The binder covers a surface of an NADPH-dependent FMN reductase-like domain-containing protein from Hyphomicrobiales where helices, loops and a little strand present hydrophobic side chains among several arginines. It is a 64-residue minibinder that approaches with two helices joined by a loop. Nothing here rests on measurement: all structures and outcomes are computed.

Target sequence: MPAPRIFVFAGSWREGSLNTKLATLAARRLRAAGAEVKQISLGDYPLPLVDATGFGNAPQAAHELRALIDAHDGLYIASPEYNAGYAPALKNALDWASTAKPGPPASGLAGKVVALGGASTGSLGAYRGLTQLRTSLELGFGALMVPEMVAVSFADKVFDADGNLTDARSSGFLDAQVARLLNLSGKGL

Starting binder: SQFAKDVRMLLSATKASGLYSDEEFKATYENFKDHFIMYMENNGEDDQEVLKEFEEIYQEIKNQ

Backbone model:
């Protein structure tokens, strides 16, 4: 049976990014569970702000992101929370990738299995931003959302030097999420 | 409460999609509730009235 292929990225890519740490940990656990994982940094895919009048002329980075989405069975996305929302750069990348190839499926994410994580220094761990992103992906892009989201609270204090979560409850949420992502992504194989 | 608005938004969108089994819908609710319990513990709170409100919202939307 072929291994599920999971595409992983974060909505931020600065040095020390907490959501990059979460995405990297998720990628490691997915690989340990037998998935084929491709992780990228969105910083390597420079994109202008999407322009509603720019349809049919997507930049090369948009085509590259779309090709990566199409090549994988599932996605893992770790997003920071800004003002109860998700990262604008993340939404911009998803919008560009969805428009890079006209025709069905329209968004490139329709029927794609997606799991969401978020890391925040706050006590609710980005959960509100994840809820908004889930709604957009599910209702707008047609993605199949993994029910288990992971919101890491106090994220500046709970990653150790090896990039593991020191908070057992958050680590357990991530294990359950990884298991569900692989189960759902493997159903089409 | 404000958290009741959060859970209602999540569950309404999930139900409206039509994509999920009863088990997956329940897992969505339980994931929110478990994170909220962690939030209350992180803040030294134990608000059973809010948890009861969540359950009422869950049952309301489940039956739609």
């Amino acid at each position: 049976m072929p291994a599920p292929r999971i595409f992983v990225f974060a909505g931020s890519w600065r040095e020390g990014s907490l959501n990059t740490k979460l995405a990297t940990l998720a990628a490691r656990r997915l690989r340990a569970a037998g998935a084929e994982v491709k992780q990228i940094s969105l910083g390597d895919y420079p994109l202008p702000l999407v322009d509603a009048t720019g349809f049919g002329n997507a930049p090369q980075a948009a085509h590259e992101l779309r090709a990566l989405i199409d090549a994988h069975d599932g996605l893992y996305i770790a997003s920071p929370e800004y003002n109860a929302g998700y990262a604008p750069a993340l939404k911009n990348a998803l919008d560009w990738a969805s428009t890079a190839k006209p025709g069905p499926p329209a968004s490139g994410l329709a029927g794609k299995v997606v799991a969401l994580g978020g890391a925040s220094t706050g006590s609710l761990g980005a959960y509100r931003g994840l809820t908004q992103l889930r709604t957009s992906l599910e209702l707008g892009f047609g993605a199949l959302m993994v029910p288990e989201m992971v919101a890491v609270s106090f994220a500046d204090k709970v990653f150790d030097a090896d990039g593991n979560l020191t908070d057992a409850r958050s680590s357990g949420f991530l294990d359950a999420q990884v298991a569900r992502l692989l189960n759902l992504s493997g159903k089409g194989l | 409460s404000q958290f009741a608005k959060d859970v209602r938004m999540l569950l309404s969108a999930t139900k409206a999609s039509g994509l999920y089994s009863d088990e997956e819908f329940k897992a969505t609710y339980e994931n929110f509730k478990d994170h909220f319990i962690m939030y209350m513990e992180n803040n030294g709170e134990d608000d059973q009235e809010v948890l009861k409100e969540f359950e009422e919202i869950y049952q309301e939307i489940k039956n739609q």

Residues numbered up to 64 are the binder's, and those above 100 are the target's. Each trial mutates the current lead, initially the starting binder, and is compared with it.

The first trial is Met9Gln/Phe32Gly. Met9, in the first helix, rests on Thr131, and Phe32, in the second, lies against Tyr127 and makes a backbone hydrogen bond to it. Predicted binding holds steady, and the lead stays. Both contacts fade, but Phe3 settles against Tyr127 and Ser17 bonds to Glu138, which may compensate.

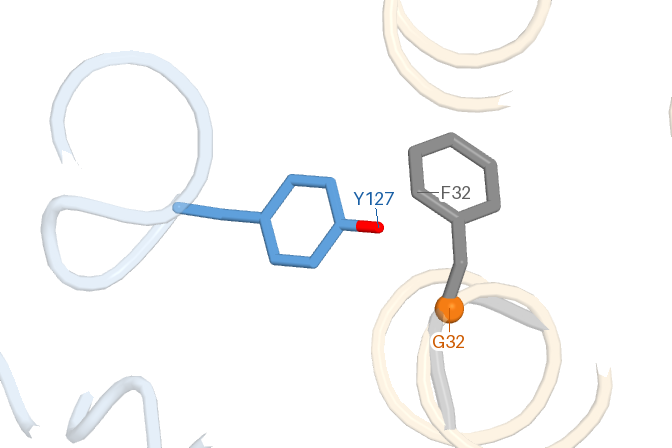
Phe32Gly beside Tyr127, with the old side chain gray, the new one orange and target residues blue. The close-ups each come from a single predicted structure, whose polar contacts are dashed; the discussion ignores those that don't recur across predictions.

In Phe3Gly/Ile37Leu, Phe3 only grazes Leu124 and Arg128, and Ile37 grazes Arg169. With these mutations, binding is likely to be poorer. Neither replacement keeps a steady contact. So little is lost that the cause may lie elsewhere, perhaps in glycine loosening the first helix.

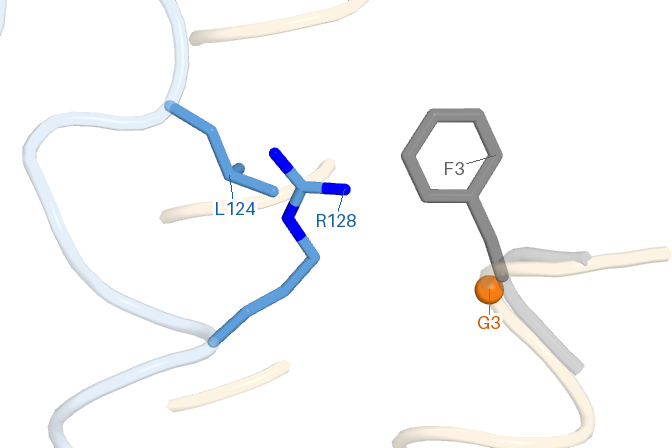
Phe3Gly near Leu124 and Arg128.

Thr14Lys/Glu23Trp/Asn31Ile replaces three polar residues. Thr14 hydrogen-bonds to Arg134 and Glu138, Glu23 pairs with Arg180, and Asn31 lies along Glu148 and Met149, bonding to Tyr127 and the Met149 backbone. Predicted affinity declines sharply. No reliable binding pose emerges, so the damage cannot be assigned to any one mutation.

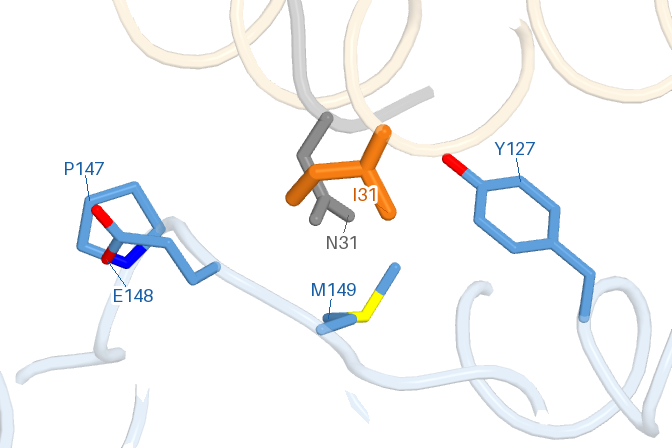
Asn31Ile with Tyr127, Pro147, Glu148 and Met149.

Leu19Lys/Asn42Asp changes a loop residue that brushes Ala143 and Leu144 and a second-helix residue resting on Phe154. The modelled complex is more stable, and this becomes the current lead. Lys19 bonds to the Gly142 backbone, while Asp42 keeps Phe154 and adds a salt bridge to Arg169. Either gain could outweigh the hydrogen bonds that Thr28 and Asn43 lose.

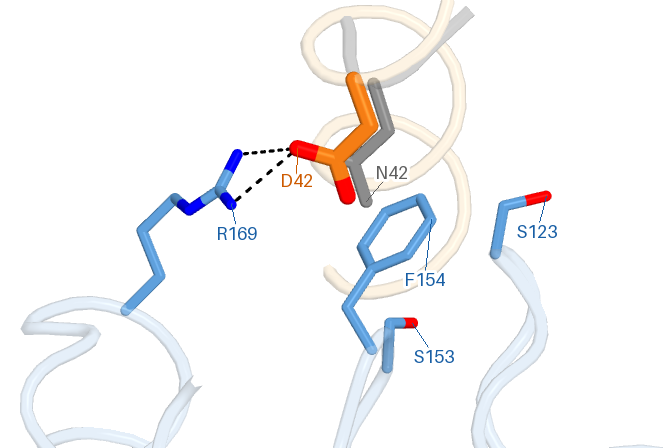
Asn42Asp with Ser123, Ser153, Phe154 and Arg169.

Phe3Met/Asp6Ala alters the start of the first helix, where Phe3 now leans on Leu124 and Asp6 forms a salt bridge with Arg128. Binding is predicted to stay level, leaving the lead in place. Met3 still covers Leu124, while Ala6 merely skims Thr131. The lost salt bridge seems to contribute little.

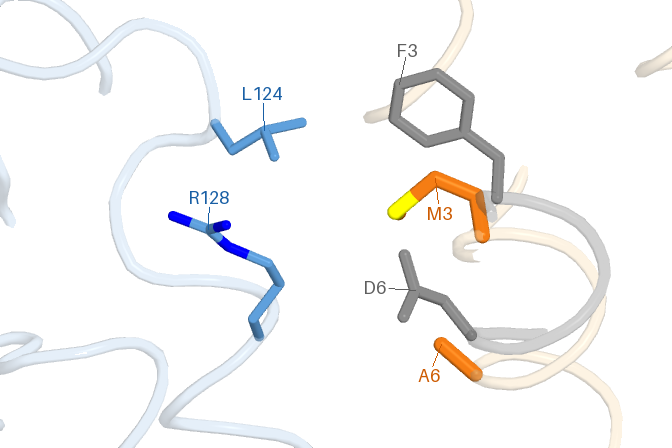
Phe3Met and Asp6Ala near Leu124 and Arg128.

Asn31Trp/Asp42Gln replaces the asparagine bonded to Tyr127 and Met149 and the aspartate contacting Phe154 and Arg169. Binding is likely to be much poorer. Trp31 keeps the Met149 bond but loses the one to Tyr127, Gln42 trades the salt bridge for a bond to Ser153, and Asp6 and Leu10 lose contacts. The bulky indole may displace the helices, though its effect is not isolated.

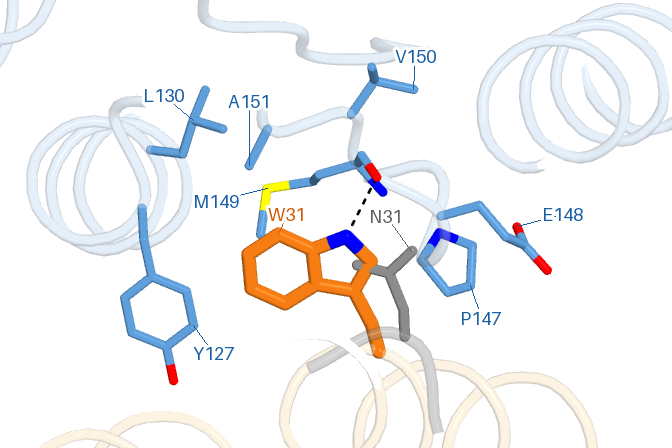
Asn31Trp among Tyr127, Glu148, Met149 and Ala151.

In Ala13Gly/Asp42Leu, Ala13 lightly touches Thr135, Glu138 and Leu139, and Asp42 has its Phe154 and Arg169 contacts. Computed affinity is about the same, so the lead stands. Gly13 stays marginal, Leu42 lies on Phe154, and Asn43 regains a bond to Ser123. Hydrophobic contact apparently can stand in for the salt bridge.

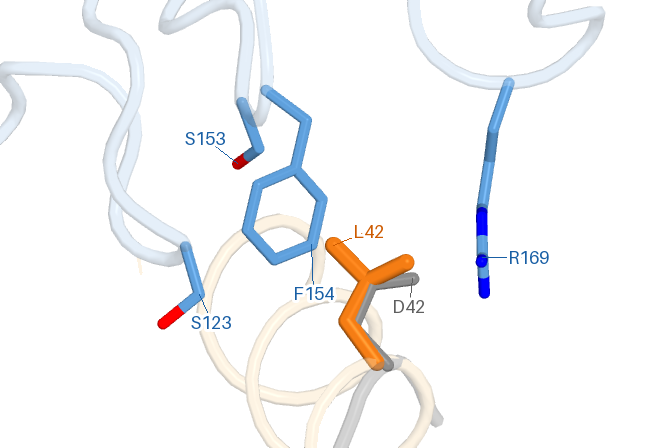
Asp42Leu with Ser123, Ser153, Phe154 and Arg169.

Next comes Ala16Leu/Tyr20Gly/Asn43Thr. Ala16 has no steady contact and Asn43 just reaches Ser123, whereas the loop's Tyr20 lies across Glu138, Leu144 and Met145, hydrogen-bonding to Glu138 and the Met145 backbone. The predicted complex is more stable, and all three carry forward. Gly20 gives up those contacts and Thr43 remains peripheral, but Leu16 meets Leu139, Lys19 meets Leu144, Ser17 bonds to Glu138 and Thr28 to Arg134. Removing the ring may let its neighbors seat better.

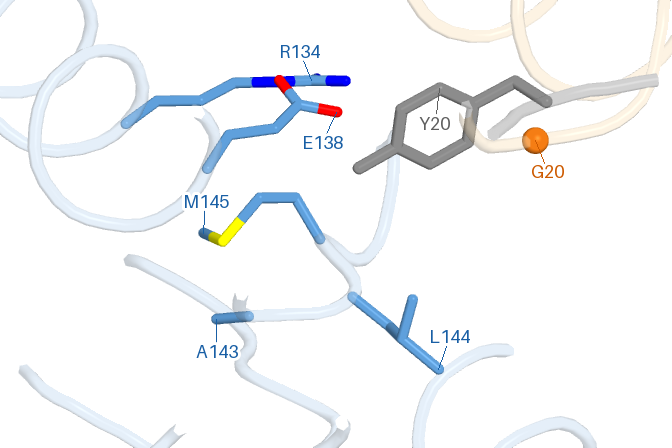
Tyr20Gly with Arg134, Glu138, Leu144 and Met145.

Thr28Val/Phe32Met/Glu41Asn runs along the second helix, where Thr28 bonds to Arg134, Phe32 contacts Tyr127 and Glu41 pairs with Arg169. Predicted binding deteriorates greatly. Val28 shifts to Pro147, Met32 touches Tyr127 without the backbone bond, and Asn41 disengages. Since glycine was tolerated at 32, leaving two arginines without these partners is the likelier cause.

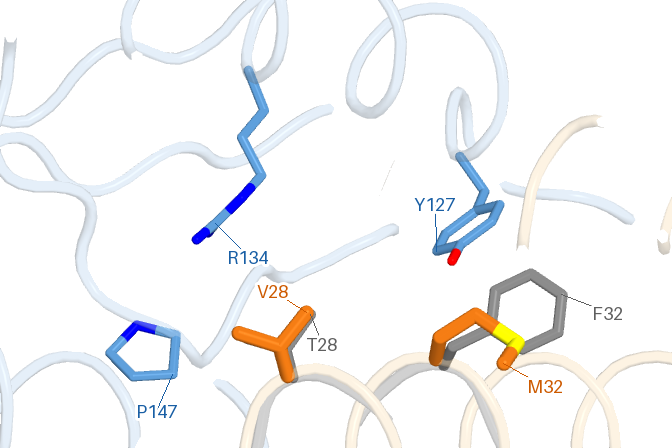
Thr28Val and Phe32Met with Tyr127, Arg134 and Pro147.

Leu16Ala/Lys19Leu reverts the residues lying on Leu139 and Leu144. Binding is likely to be comparable, and the lead is retained. Ala16 scarcely reaches Leu139, while Leu19 covers Gly142 and Leu144. Position 19 appears to need a long nonpolar stretch more than a charge.

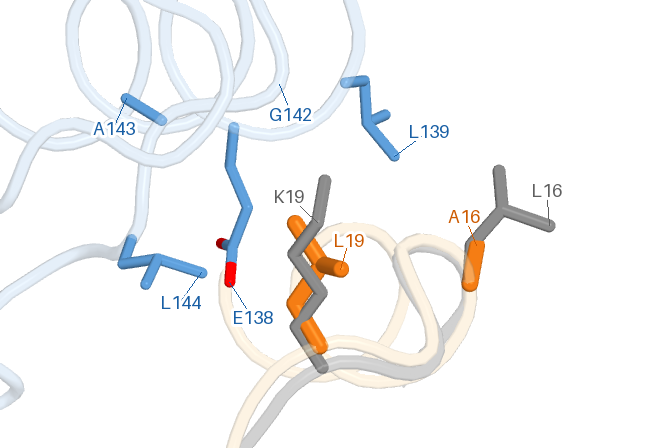
Lys19Leu and Leu16Ala with Leu139, Gly142 and Leu144.

In Thr14Gln/His35Leu, Thr14 by now only brushes Arg134 and Glu138, while His35 sits among Tyr127, Ala151 and Phe173 and bonds to the Ala151 backbone. Predicted affinity improves, giving a new lead. Gln14 hydrogen-bonds to Arg134, and Leu35 nestles against Ala151 and Phe173. Asp6 moves from Arg128 to Tyr127, which Phe3 also contacts. Longer polar reach and a better hydrophobic match may both help.

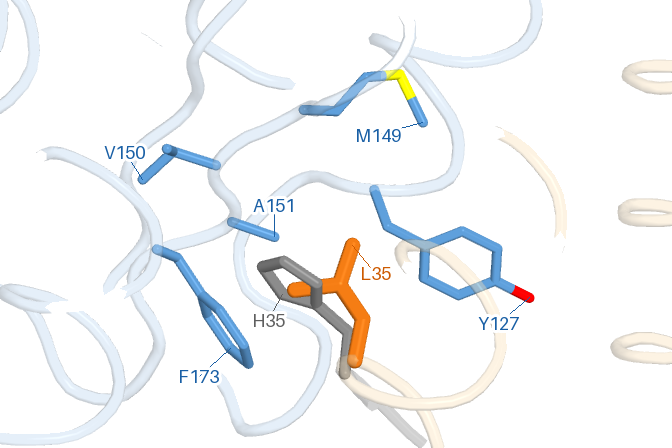
His35Leu with Tyr127, Met149, Ala151 and Phe173.

Ala13Pro/Tyr39Phe changes residues resting on Leu139 and on Ser123 and Leu124, respectively. The modelled complex is less stable. Pro13 adds Thr135 and Phe39 trades Ser123 for Tyr127 and Ala151, but Ser17 leaves Glu138 and Asp42 loses a bond to Ser153. Proline may distort the first helix, and the missing hydroxyl could also matter.

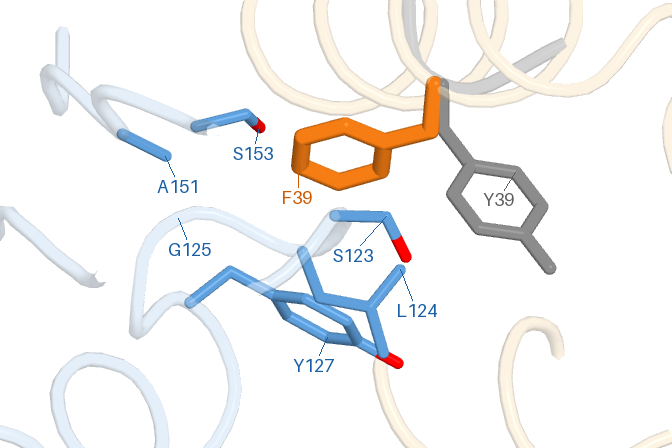
Tyr39Phe with Ser123, Leu124, Tyr127 and Ala151.

In Phe3Ile/Gly20Lys/Glu24Asp, Phe3 covers Leu124 and Tyr127, Gly20 grazes Leu144, and Glu24 lies on Pro147. Predicted binding falls steeply. Ile3 and Asp24 keep those contacts, Asp24 pairs with Arg180, and Lys20 engages Glu138 and the Met145 backbone. Yet Asp6 and Met9 lose their hold, suggesting that the new interactions come at the expense of the first helix's seating.

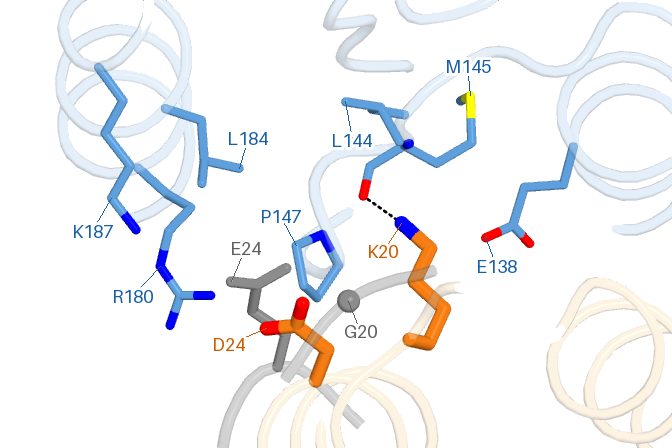
Glu24Asp and Gly20Lys with Glu138, Met145, Pro147 and Arg180.

Ser17Thr/Asp42Glu enlarges Ser17, which touches Glu138, and Asp42, which contacts Ser153, Phe154 and Arg169. Binding is likely to be poorer. Thr17 keeps its contact, but Glu42 loses the Arg169 salt bridge and approaches Asp167. Because leucine managed without that bridge, repulsion between the carboxylates is the more plausible cause.

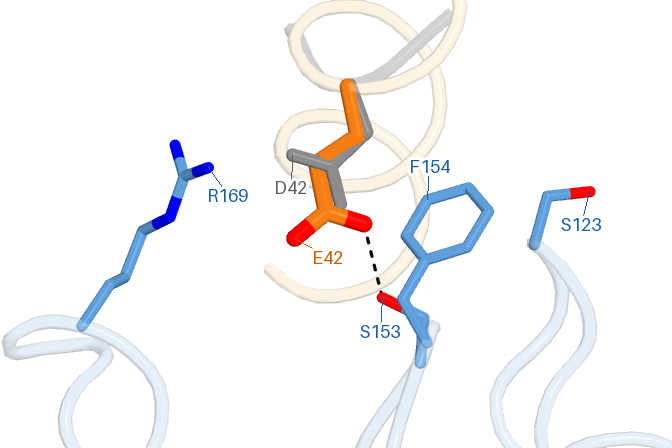
Asp42Glu with Ser123, Ser153, Phe154 and Arg169.

Lys19Ser/Thr28Trp replaces the lysine on Leu144 and the threonine bonded to Arg134. Computed affinity drops heavily. The binder adopts a different pose, with Trp28 against Arg169 and Ser19 just reaching it. Tryptophan probably cannot fit where threonine sat, and serine may be too short to cover Leu144.

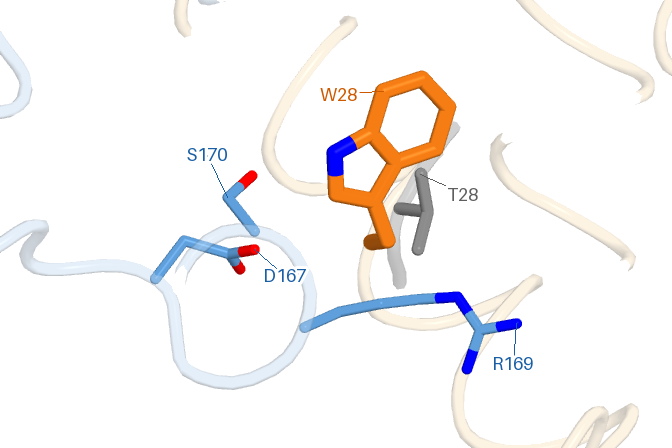
Thr28Trp near Asp167, Arg169 and Ser170, with the old binder laid onto the new pose.

In Gln14Tyr/Leu16Phe, Gln14 bonds to Arg134 and Leu16 now only skims Leu139. The predicted complex is less stable. Phe16 makes firmer contact with Leu139, but Tyr14 merely grazes Arg134, Glu138 and Met145. The added packing seems not to repay the lost hydrogen bond.

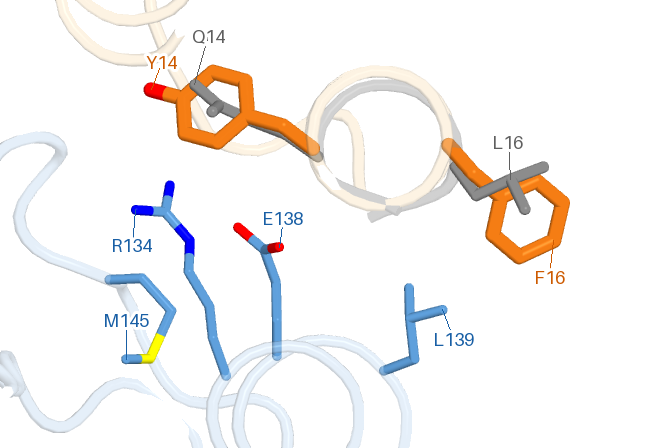
Gln14Tyr and Leu16Phe with Arg134, Glu138, Leu139 and Met145.

Glu24Asp/Asp42Glu shortens the acid on Pro147 and lengthens the one contacting Ser153, Phe154 and Arg169. Predicted binding deteriorates. Asp24 gains Arg180 only as Glu23 loses it, and Glu42 again leaves Arg169 and nears Asp167. This recurrence strengthens the case against glutamate at 42.

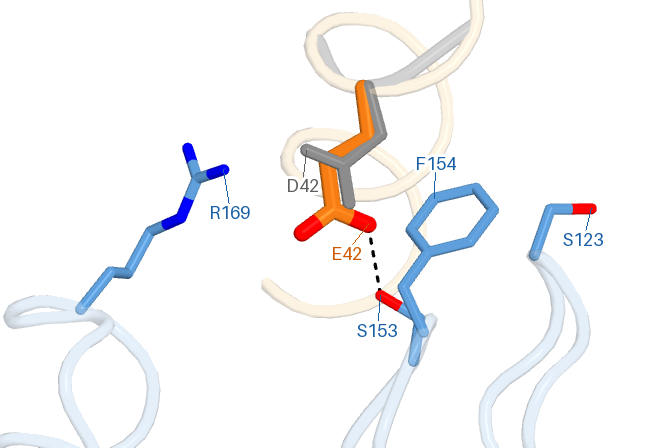
Asp42Glu alongside Ser123, Ser153, Phe154 and Arg169.

The best design overall carries Thr14Gln/Ala16Leu/Leu19Lys/Tyr20Gly/His35Leu/Asn42Asp/Asn43Thr. It is predicted to bind far better than the starting binder, with a confidently modelled interface.

Final binder: SQFAKDVRMLLSAQKLSGKGSDEEFKATYENFKDLFIMYMEDTGEDDQEVLKEFEEIYQEIKNQ

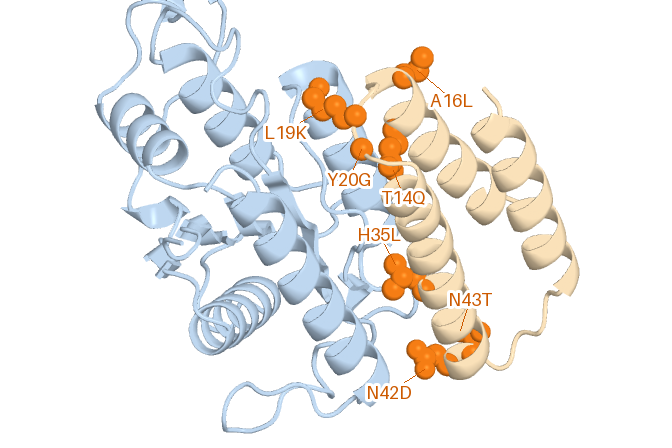
The whole final complex, with the target pale blue, the binder pale orange and side chains that differ from the start as orange spheres.

The predictions favor hydrophobic cover combined with well-placed partners for the target's arginines, although every trial changes several residues and individual credit remains inferred. The nonpolar contacts come from Phe3 on Leu124 and Tyr127, Leu10 on Thr131 and Met149, Leu35 and Met38 on Phe173, Tyr39 on Leu124, and lysine or leucine at 19 on Leu144. Arg134 suits the neutral hydrogen-bonding side chains of Gln14 and Thr28, while Arg180 pairs with Glu23 and Arg169 with Glu41. Asn31 fits along the Met149 backbone, and position 42 takes aspartate or leucine against Phe154. Glycine is favored at 20, and the Arg128 salt bridge looks dispensable.

The predictions discourage bulky or nonpolar replacements at 14, 28 and 31, glutamate at 42, proline at 13 and glycine at 3. They also warn against adding salt bridges that displace existing contacts.